# Shaping a minibinder for a DUF3795 domain-containing protein

The binder covers a surface of the target, a DUF3795 domain-containing protein, made of loops and short stretches of helix. Charged side chains lie there among aromatic and aliphatic ones. The 67-residue minibinder meets this surface mainly through its helix 4.

Target sequence: MRKHYTEELIAPCGMNCNICSGYLALKYKLKNTGIHIPYCKGCRPRDKQCAFLKKRCKRLQNKTVQFCYECPKYPCENLNHIDSRYRTFFQMSFLENLRDIKEYGMEKFLRKEEKKWGCPTCGGVLCCHNGLCFWCDRETLKTKRKLYRWENE

Starting binder: MSFEELLEKALSIAASMSDRERRRFARDFLSNPEALASYGFPPMDSDDRSRIFRNLRRAYQRRQARR

This is the structural model for those sequences.
């Protein structure tokens, strides 16, 4: 069975790094095509736990939780803040992801995410930050003014 | 109707819309699905509607890149 998304790429805050612009840019080596998006291996592989919350959370810094729903203060103010930003700009929710992982388990969550973010053209991935497939839509990426938005609104 | 058929229908309808109409049409998939019946869409679950929304916005970006 072929797996597209891995648990290692799911951050403690609920971010799915499999659909992140930095990870997808690295995966497809977009710099070789003239598209300049900073590469990222993912929050867990870089030992960052959660890029948005790291500096303000000792539990993430010390790795005493694997997911934020394990924290007695869950959902904390910092998590709610970044969740609100992602709901607003990217139609994506860290809190929904964390709920789904807790209730359905990681394997079912990953399979749902693959369907949810799948590219209908090639079976790859639509990036959460701009809604483009980094394989199919490379020409669009070359001319896109705001690489971290779904439209040039 | 399959998801693929629903998506093809949505993309076909959106192809002739102005930028403003297309944004409204896409948002209806998330916030006003009852309005979609006037275009001949059957009831759709929220997962399918969200996927169509994302792909409509993908298609808009491809259209903008060609201008």
């Amino acid at each position: 069975m072929r797996k597209h998304y891995t648990e290692e790429l799911i951050a403690p805050c609920g971010m799915n790094c499999n659909i992140c612009s930095g990870y997808l840019a690295l995966k497809y080596k977009l710099k070789n095509t003239g598209i300049h998006i900073p590469y990222c291996k993912g929050c867990r592989p870089r030992d960052k736990q959660c890029a948005f919350l790291k500096k303000r959370c000792k539990r993430l810094q010390n790795k005493t939780v694997q997911f934020c729903y394990e924290c007695p203060k869950y959902p904390c103010e910092n998590l709610n803040h970044i969740d609100s930003r992602y709901r607003t700009f990217f139609q994506m929710s860290f809190l929904e992801n964390l709920r789904d992982i807790k209730e359905y388990g990681m394997e079912k969550f990953l399979r749902k995410e693959e369907k949810k973010w799948g590219c209908p053209t090639c079976g790859g991935v639509l990036c959460c930050h701009n809604g483009l497939c980094f394989w199919c839509d490379r020409e669009t990426l070359k001319t896109k003014r705001k690489l971290y938005r779904w439209e040039n609104e | 109707m399959s998801f693929e058929e629903l998506l093809e229908k949505a993309l076909s309808i959106a192809a002739s819309m102005s930028d403003r109409e297309r944004r409204r049409f896409a948002r209806d998939f998330l916030s006003n699905p009852e309005a979609l019946a006037s275009y001949g869409f059957p009831p759709m679950d929220s997962d399918d509607r969200s996927r169509i929304f994302r792909n409509l916005r993908r298609a808009y970006q491809r259209r903008q890149a060609r201008r």

All structures and binding outcomes here are computed predictions, not measurements. Each design mutates the baseline, meaning the best design so far. Residues named with numbers up to 67 are the binder's; higher numbers are the target's.

## Design 1

What does R54I, in helix 4, do?

Prediction: Affinity increases, and R54I enters the baseline. Arginine hydrogen-bonds to the backbone of target K116 but brings a positive charge close to that lysine. Isoleucine still rests against K116 and W117 and trades W150 for L126. Nonpolar packing without the repulsion probably outweighs the lost bond.

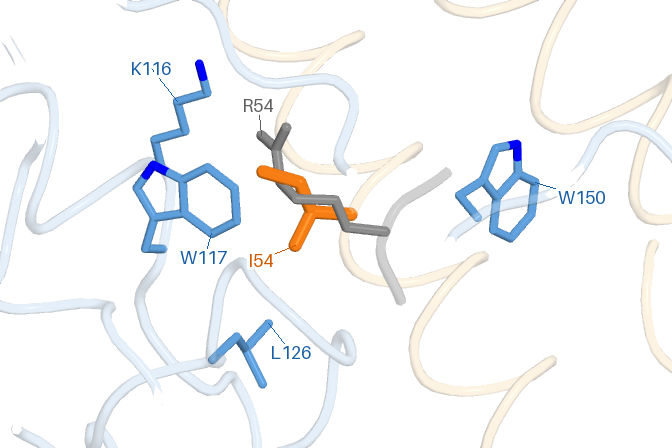
R54I, with the old side chain gray, the new one orange, and target K116, W117, L126 and W150 blue. In every panel, a dashed line is a polar contact in that particular model; the text goes by what most predictions agree on, which may be fewer bonds.

## Design 2

How does R57Q, one turn along, fare?

Prediction: It ranks about the same, so R57 stays. Glutamine gives up hydrogen bonds to the target backbone at F90, C128 and H129 but still touches W150. New bonds from binder Q61 to N130 and K144 may compensate.

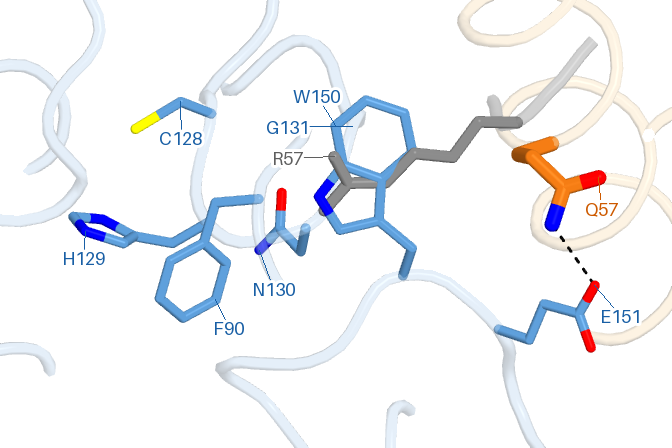
R57Q near target F90, C128, H129 and W150.

## Design 3

What follows from D47F and Q61N, both in helix 4?

Prediction: The pair comes out ahead and is carried forward. F47 replaces a salt bridge to target K112 with packing against K112, K115 and K116, whose long carbon chains can support a ring. The shorter N61 leaves L132, contacts L147 and hydrogen-bonds to the backbone of N130 and Y148. Either mutation could supply the gain.

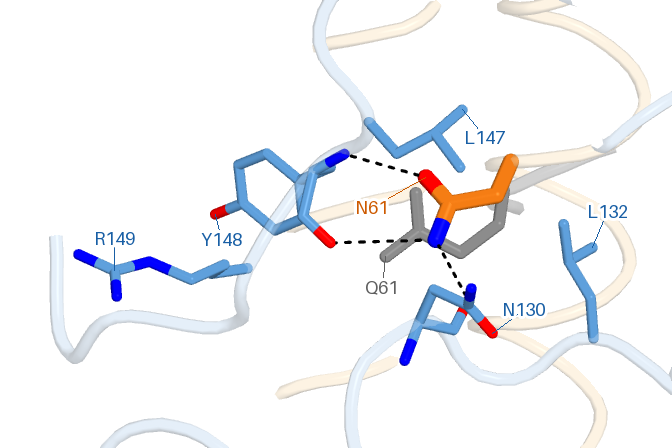
Q61N beside target N130, L132, L147 and Y148.

## Design 4

What if helix 4 takes F47E and Q64D?

Prediction: Affinity decreases, and neither is kept. E47 forms a salt bridge with target K112 but loses K115 and K116, while position 64 loses its backbone hydrogen bond to R145. The charge pair apparently cannot offset the combined losses.

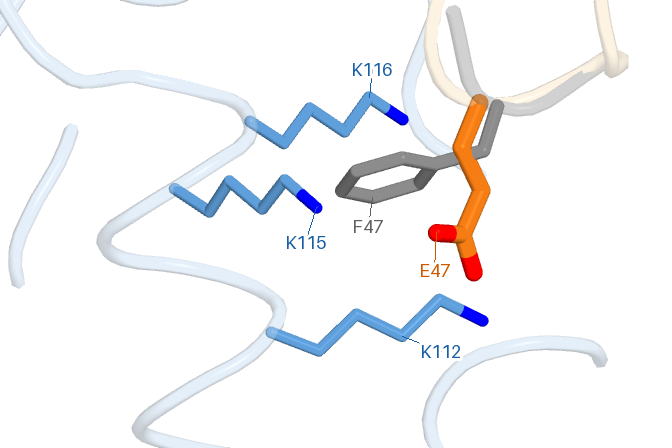
F47E against target K112, K115 and K116.

## Design 5

Does E4R, in helix 1, change the ranking?

Prediction: The ranking is essentially level, and the baseline stands. Neither side chain has a lasting contact with the target, which probably explains why reversing the charge matters little.

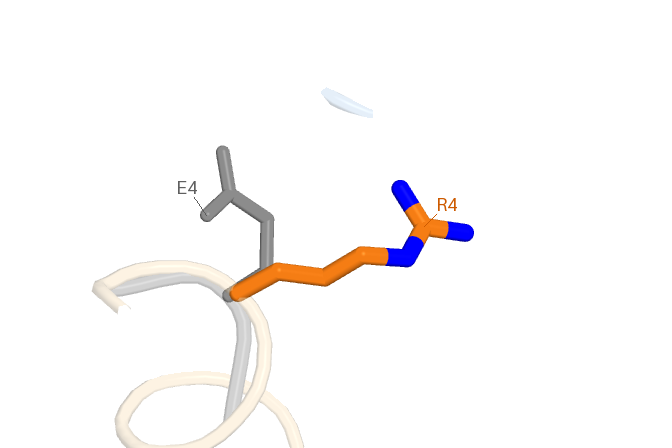
E4R, with no target residue close enough to draw.

## Design 6

How do F47Y and Y60F, in helix 4, compare with the baseline?

Prediction: The design ranks far worse and is dropped. Y47 gains hydrogen bonds to the backbone of target K112 and K116 but leaves K115. Binder positions 60 and 23 both lose Y148, and N61 loses L147. A looser hold on that loop may contribute, though neither mutation can be singled out.

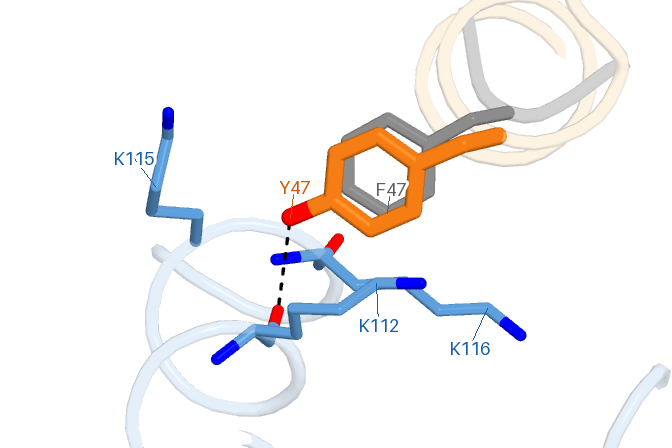
F47Y alongside target K112, K115 and K116.

## Design 7

What happens with R23E in helix 2 and N61Q in helix 4?

Prediction: Affinity is far lower, so the baseline remains. There, both original residues touch target Y148, and N61 bonds to the loop backbone. The variant cannot be placed reliably, leaving its contacts unknown. Earlier designs tolerate Q61, which casts suspicion on R23E or the combination.

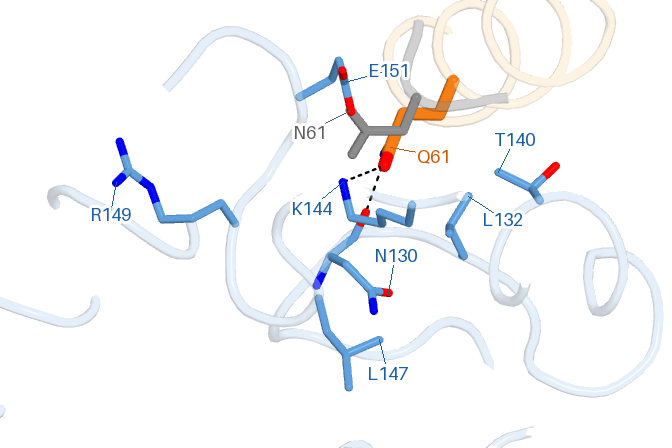
N61Q near target N130, L132 and L147.

## Design 8

What comes of the neighbouring mutations Y60F and N61R?

Prediction: The pair comes out far behind and is discarded. Both original residues lie against target Y148, and the variant has no dependable binding position. Arginine may be too long for this spot, but Y60F also appears in design 6 and could contribute.

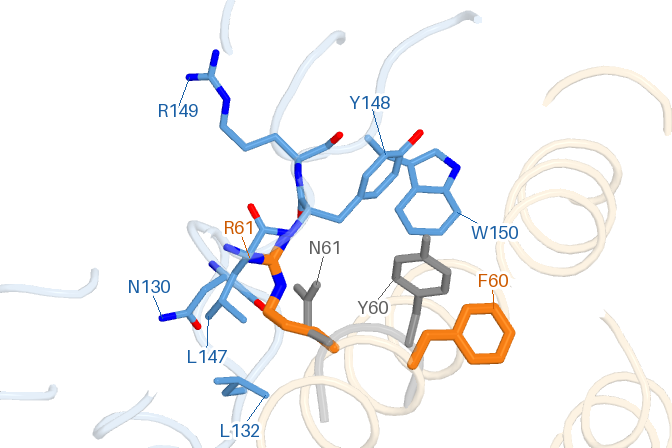
Y60F and N61R overlaid on the earlier design's pose, near target N130, L147 and Y148.

## Design 9

What do R20K in helix 2 and F53W in helix 4 bring?

Prediction: This is a better predicted binder and becomes the baseline. W53 keeps target Q91 and W150 and also reaches F90, although binder R23 and N61 no longer rest on Y148. Position 20 has no stable target contact with either side chain, so the larger ring is the likelier cause, though it is not tested alone.

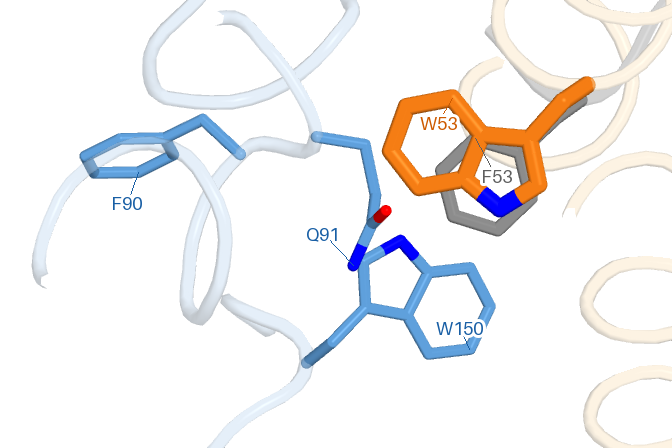
F53W among target F90, Q91 and W150.

## Design 10

What is the effect of R58E, in helix 4?

Prediction: Affinity decreases sharply, and R58 stays. Arginine hydrogen-bonds to target T121, lies along L126, G131 and L132, and forms a salt bridge with D137. The variant's placement is uncertain, but glutamate would presumably repel D137.

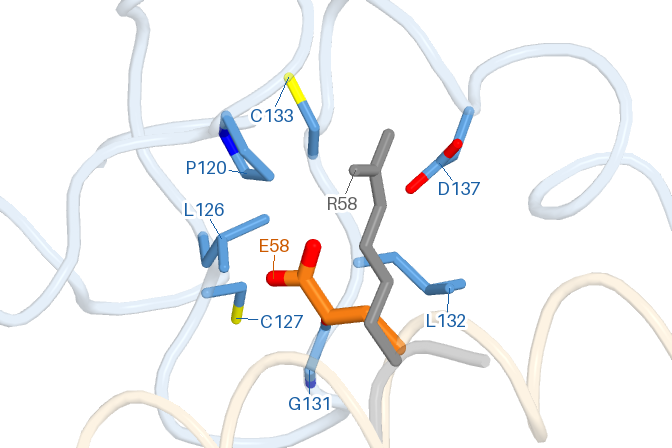
R58E overlaid on the earlier design's pose, near target L126, L132 and D137.

## Design 11

How does R58D fare with R62K, one turn away?

Prediction: The design ranks far worse and is set aside. Both baseline arginines pair with target D137, and no reliable complex emerges without them. Lysine preserves the charge at 62, so the acid at 58 is the stronger suspect, consistent with design 10.

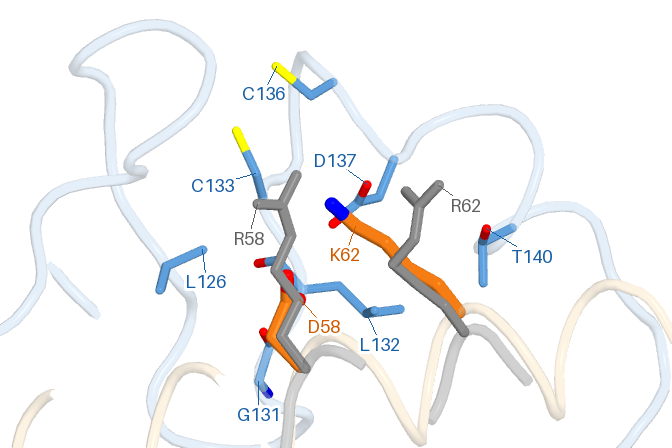
R58D and R62K overlaid on the earlier design's pose, near target L132, D137 and T140.

## Design 12

What about N61T with R62E?

Prediction: Affinity is much lower, and both are rejected. In the baseline, N61 bonds to the backbone of target N130 and R62 pairs with D137. Repulsion between E62 and D137 is plausible, but the variant's position is too uncertain to show it, and threonine may contribute.

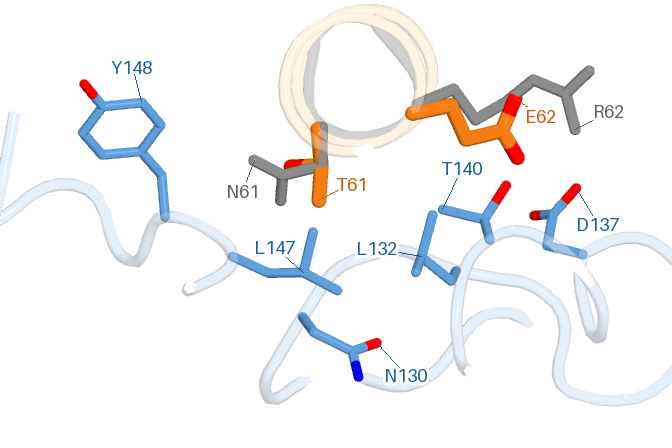
N61T and R62E overlaid on the earlier design's pose, near target N130 and D137.

## Design 13

Where does R58W rank?

Prediction: It comes out far behind, leaving R58 in place. Tryptophan touches target P120 and L126 and hydrogen-bonds to D137, but loses the salt bridge, the T121 bond and contact with G131 and L132. Taken with the acidic variants, this suggests the site needs a long, flexible, positive side chain.

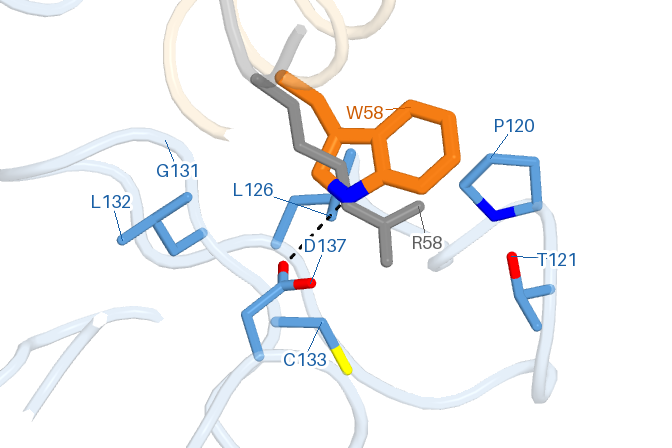
R58W among target P120, T121, L126 and D137.

## Design 14

What does R62M, late in helix 4, do?

Prediction: Affinity is about unchanged, and the baseline keeps R62. Methionine loses the salt bridge but lies against target L132, D137 and T140. That packing may make up the difference while binder R58 still pairs with D137.

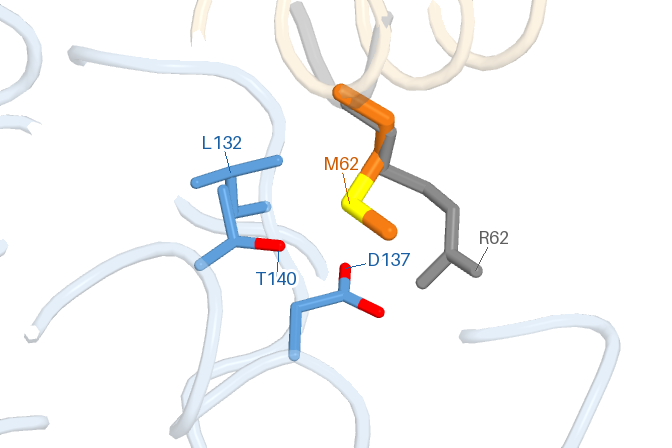
R62M beside target L132, D137 and T140.

## Design 15

How do L30V in helix 2 and N61I in helix 4 fare?

Prediction: They rank roughly level with the baseline and are not adopted. V30 touches target Q91, as leucine does. I61 exchanges the N130 backbone bond for contact with L132, which binder R58 loses. The hydrogen bond at 61 therefore seems replaceable.

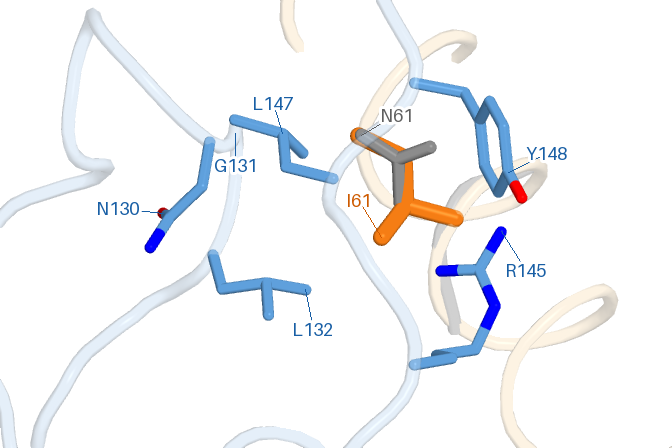
N61I near target N130, G131 and L132.

## Design 16

What results from S50W and Y60L in helix 4?

Prediction: This is a much poorer predicted binder and is not kept. S50 only grazes target K116, whereas W50 presses against K116 and W117, and L60 gains E151. The binder shifts, with R23 and A26 losing W150 and W53 losing F90. Bulk at 50 may force the move, though Y60L could share responsibility.

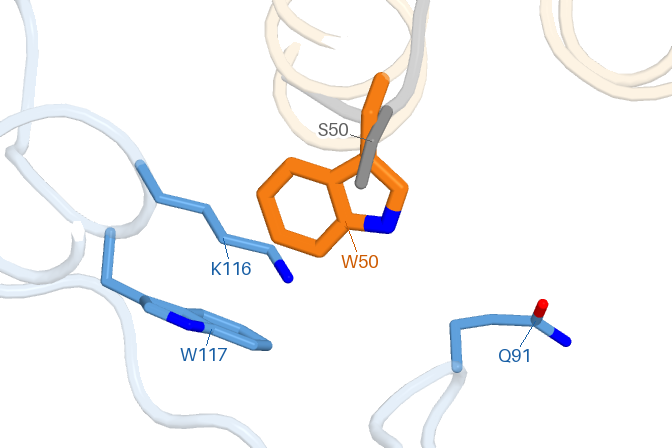
S50W beside target Q91, K116 and W117.

## Design 17

How does R57K, in helix 4, compare?

Prediction: Affinity holds about steady, and R57 remains. Lysine keeps target W150, touches N130 and bonds to the backbone of H129 in place of C128. As with glutamine, retained W150 packing may be enough.

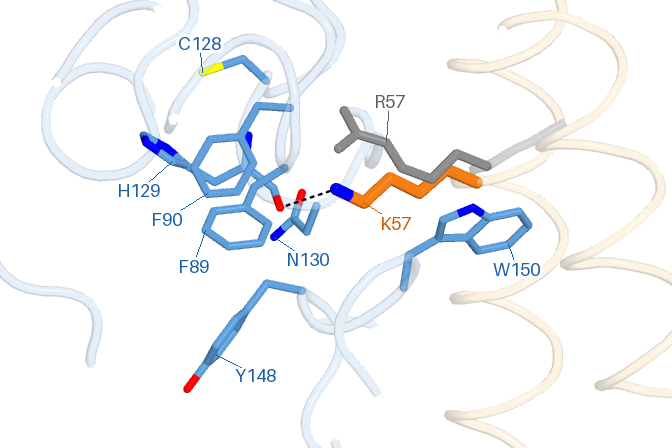
R57K among target C128, H129, N130 and W150.

## What this target wants from a binder

Design 9 is the best overall, carrying R20K, D47F, F53W, R54I and Q61N. It ranks far better than the start, and its interface is predicted with confidence.

Final binder: MSFEELLEKALSIAASMSDKERRRFARDFLSNPEALASYGFPPMDSFDRSRIWINLRRAYNRRQARR

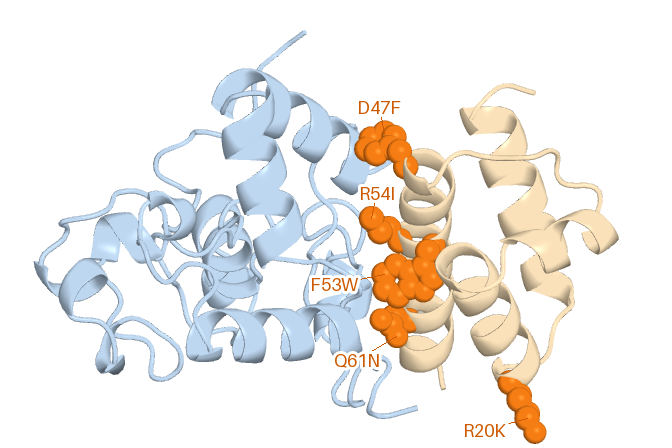
The final complex, with the target pale blue, the binder pale orange and side chains that differ from the start as orange spheres.

Helix 4 carries the modelled interface, supported by helix 2 at target Q91 and W150. The predictions most clearly favor arginine at binder position 58, facing D137, and nonpolar isoleucine at 54, against K116, W117 and L126. On the evidence of paired mutations, they also favor phenylalanine at 47 across the target's lysines, tryptophan at 53 beside F90 and W150, and asparagine at 61, where isoleucine appears acceptable too. Position 57 tolerates lysine or glutamine, and 62 tolerates methionine.

The predictions disfavor glutamate or tryptophan at 58. Less certainly, because the mutations come in pairs, they argue against aspartate at 58, acids at 23, 47, 62 and 64, tyrosine at 47, bulk at 50, arginine or threonine at 61, and replacing Y60.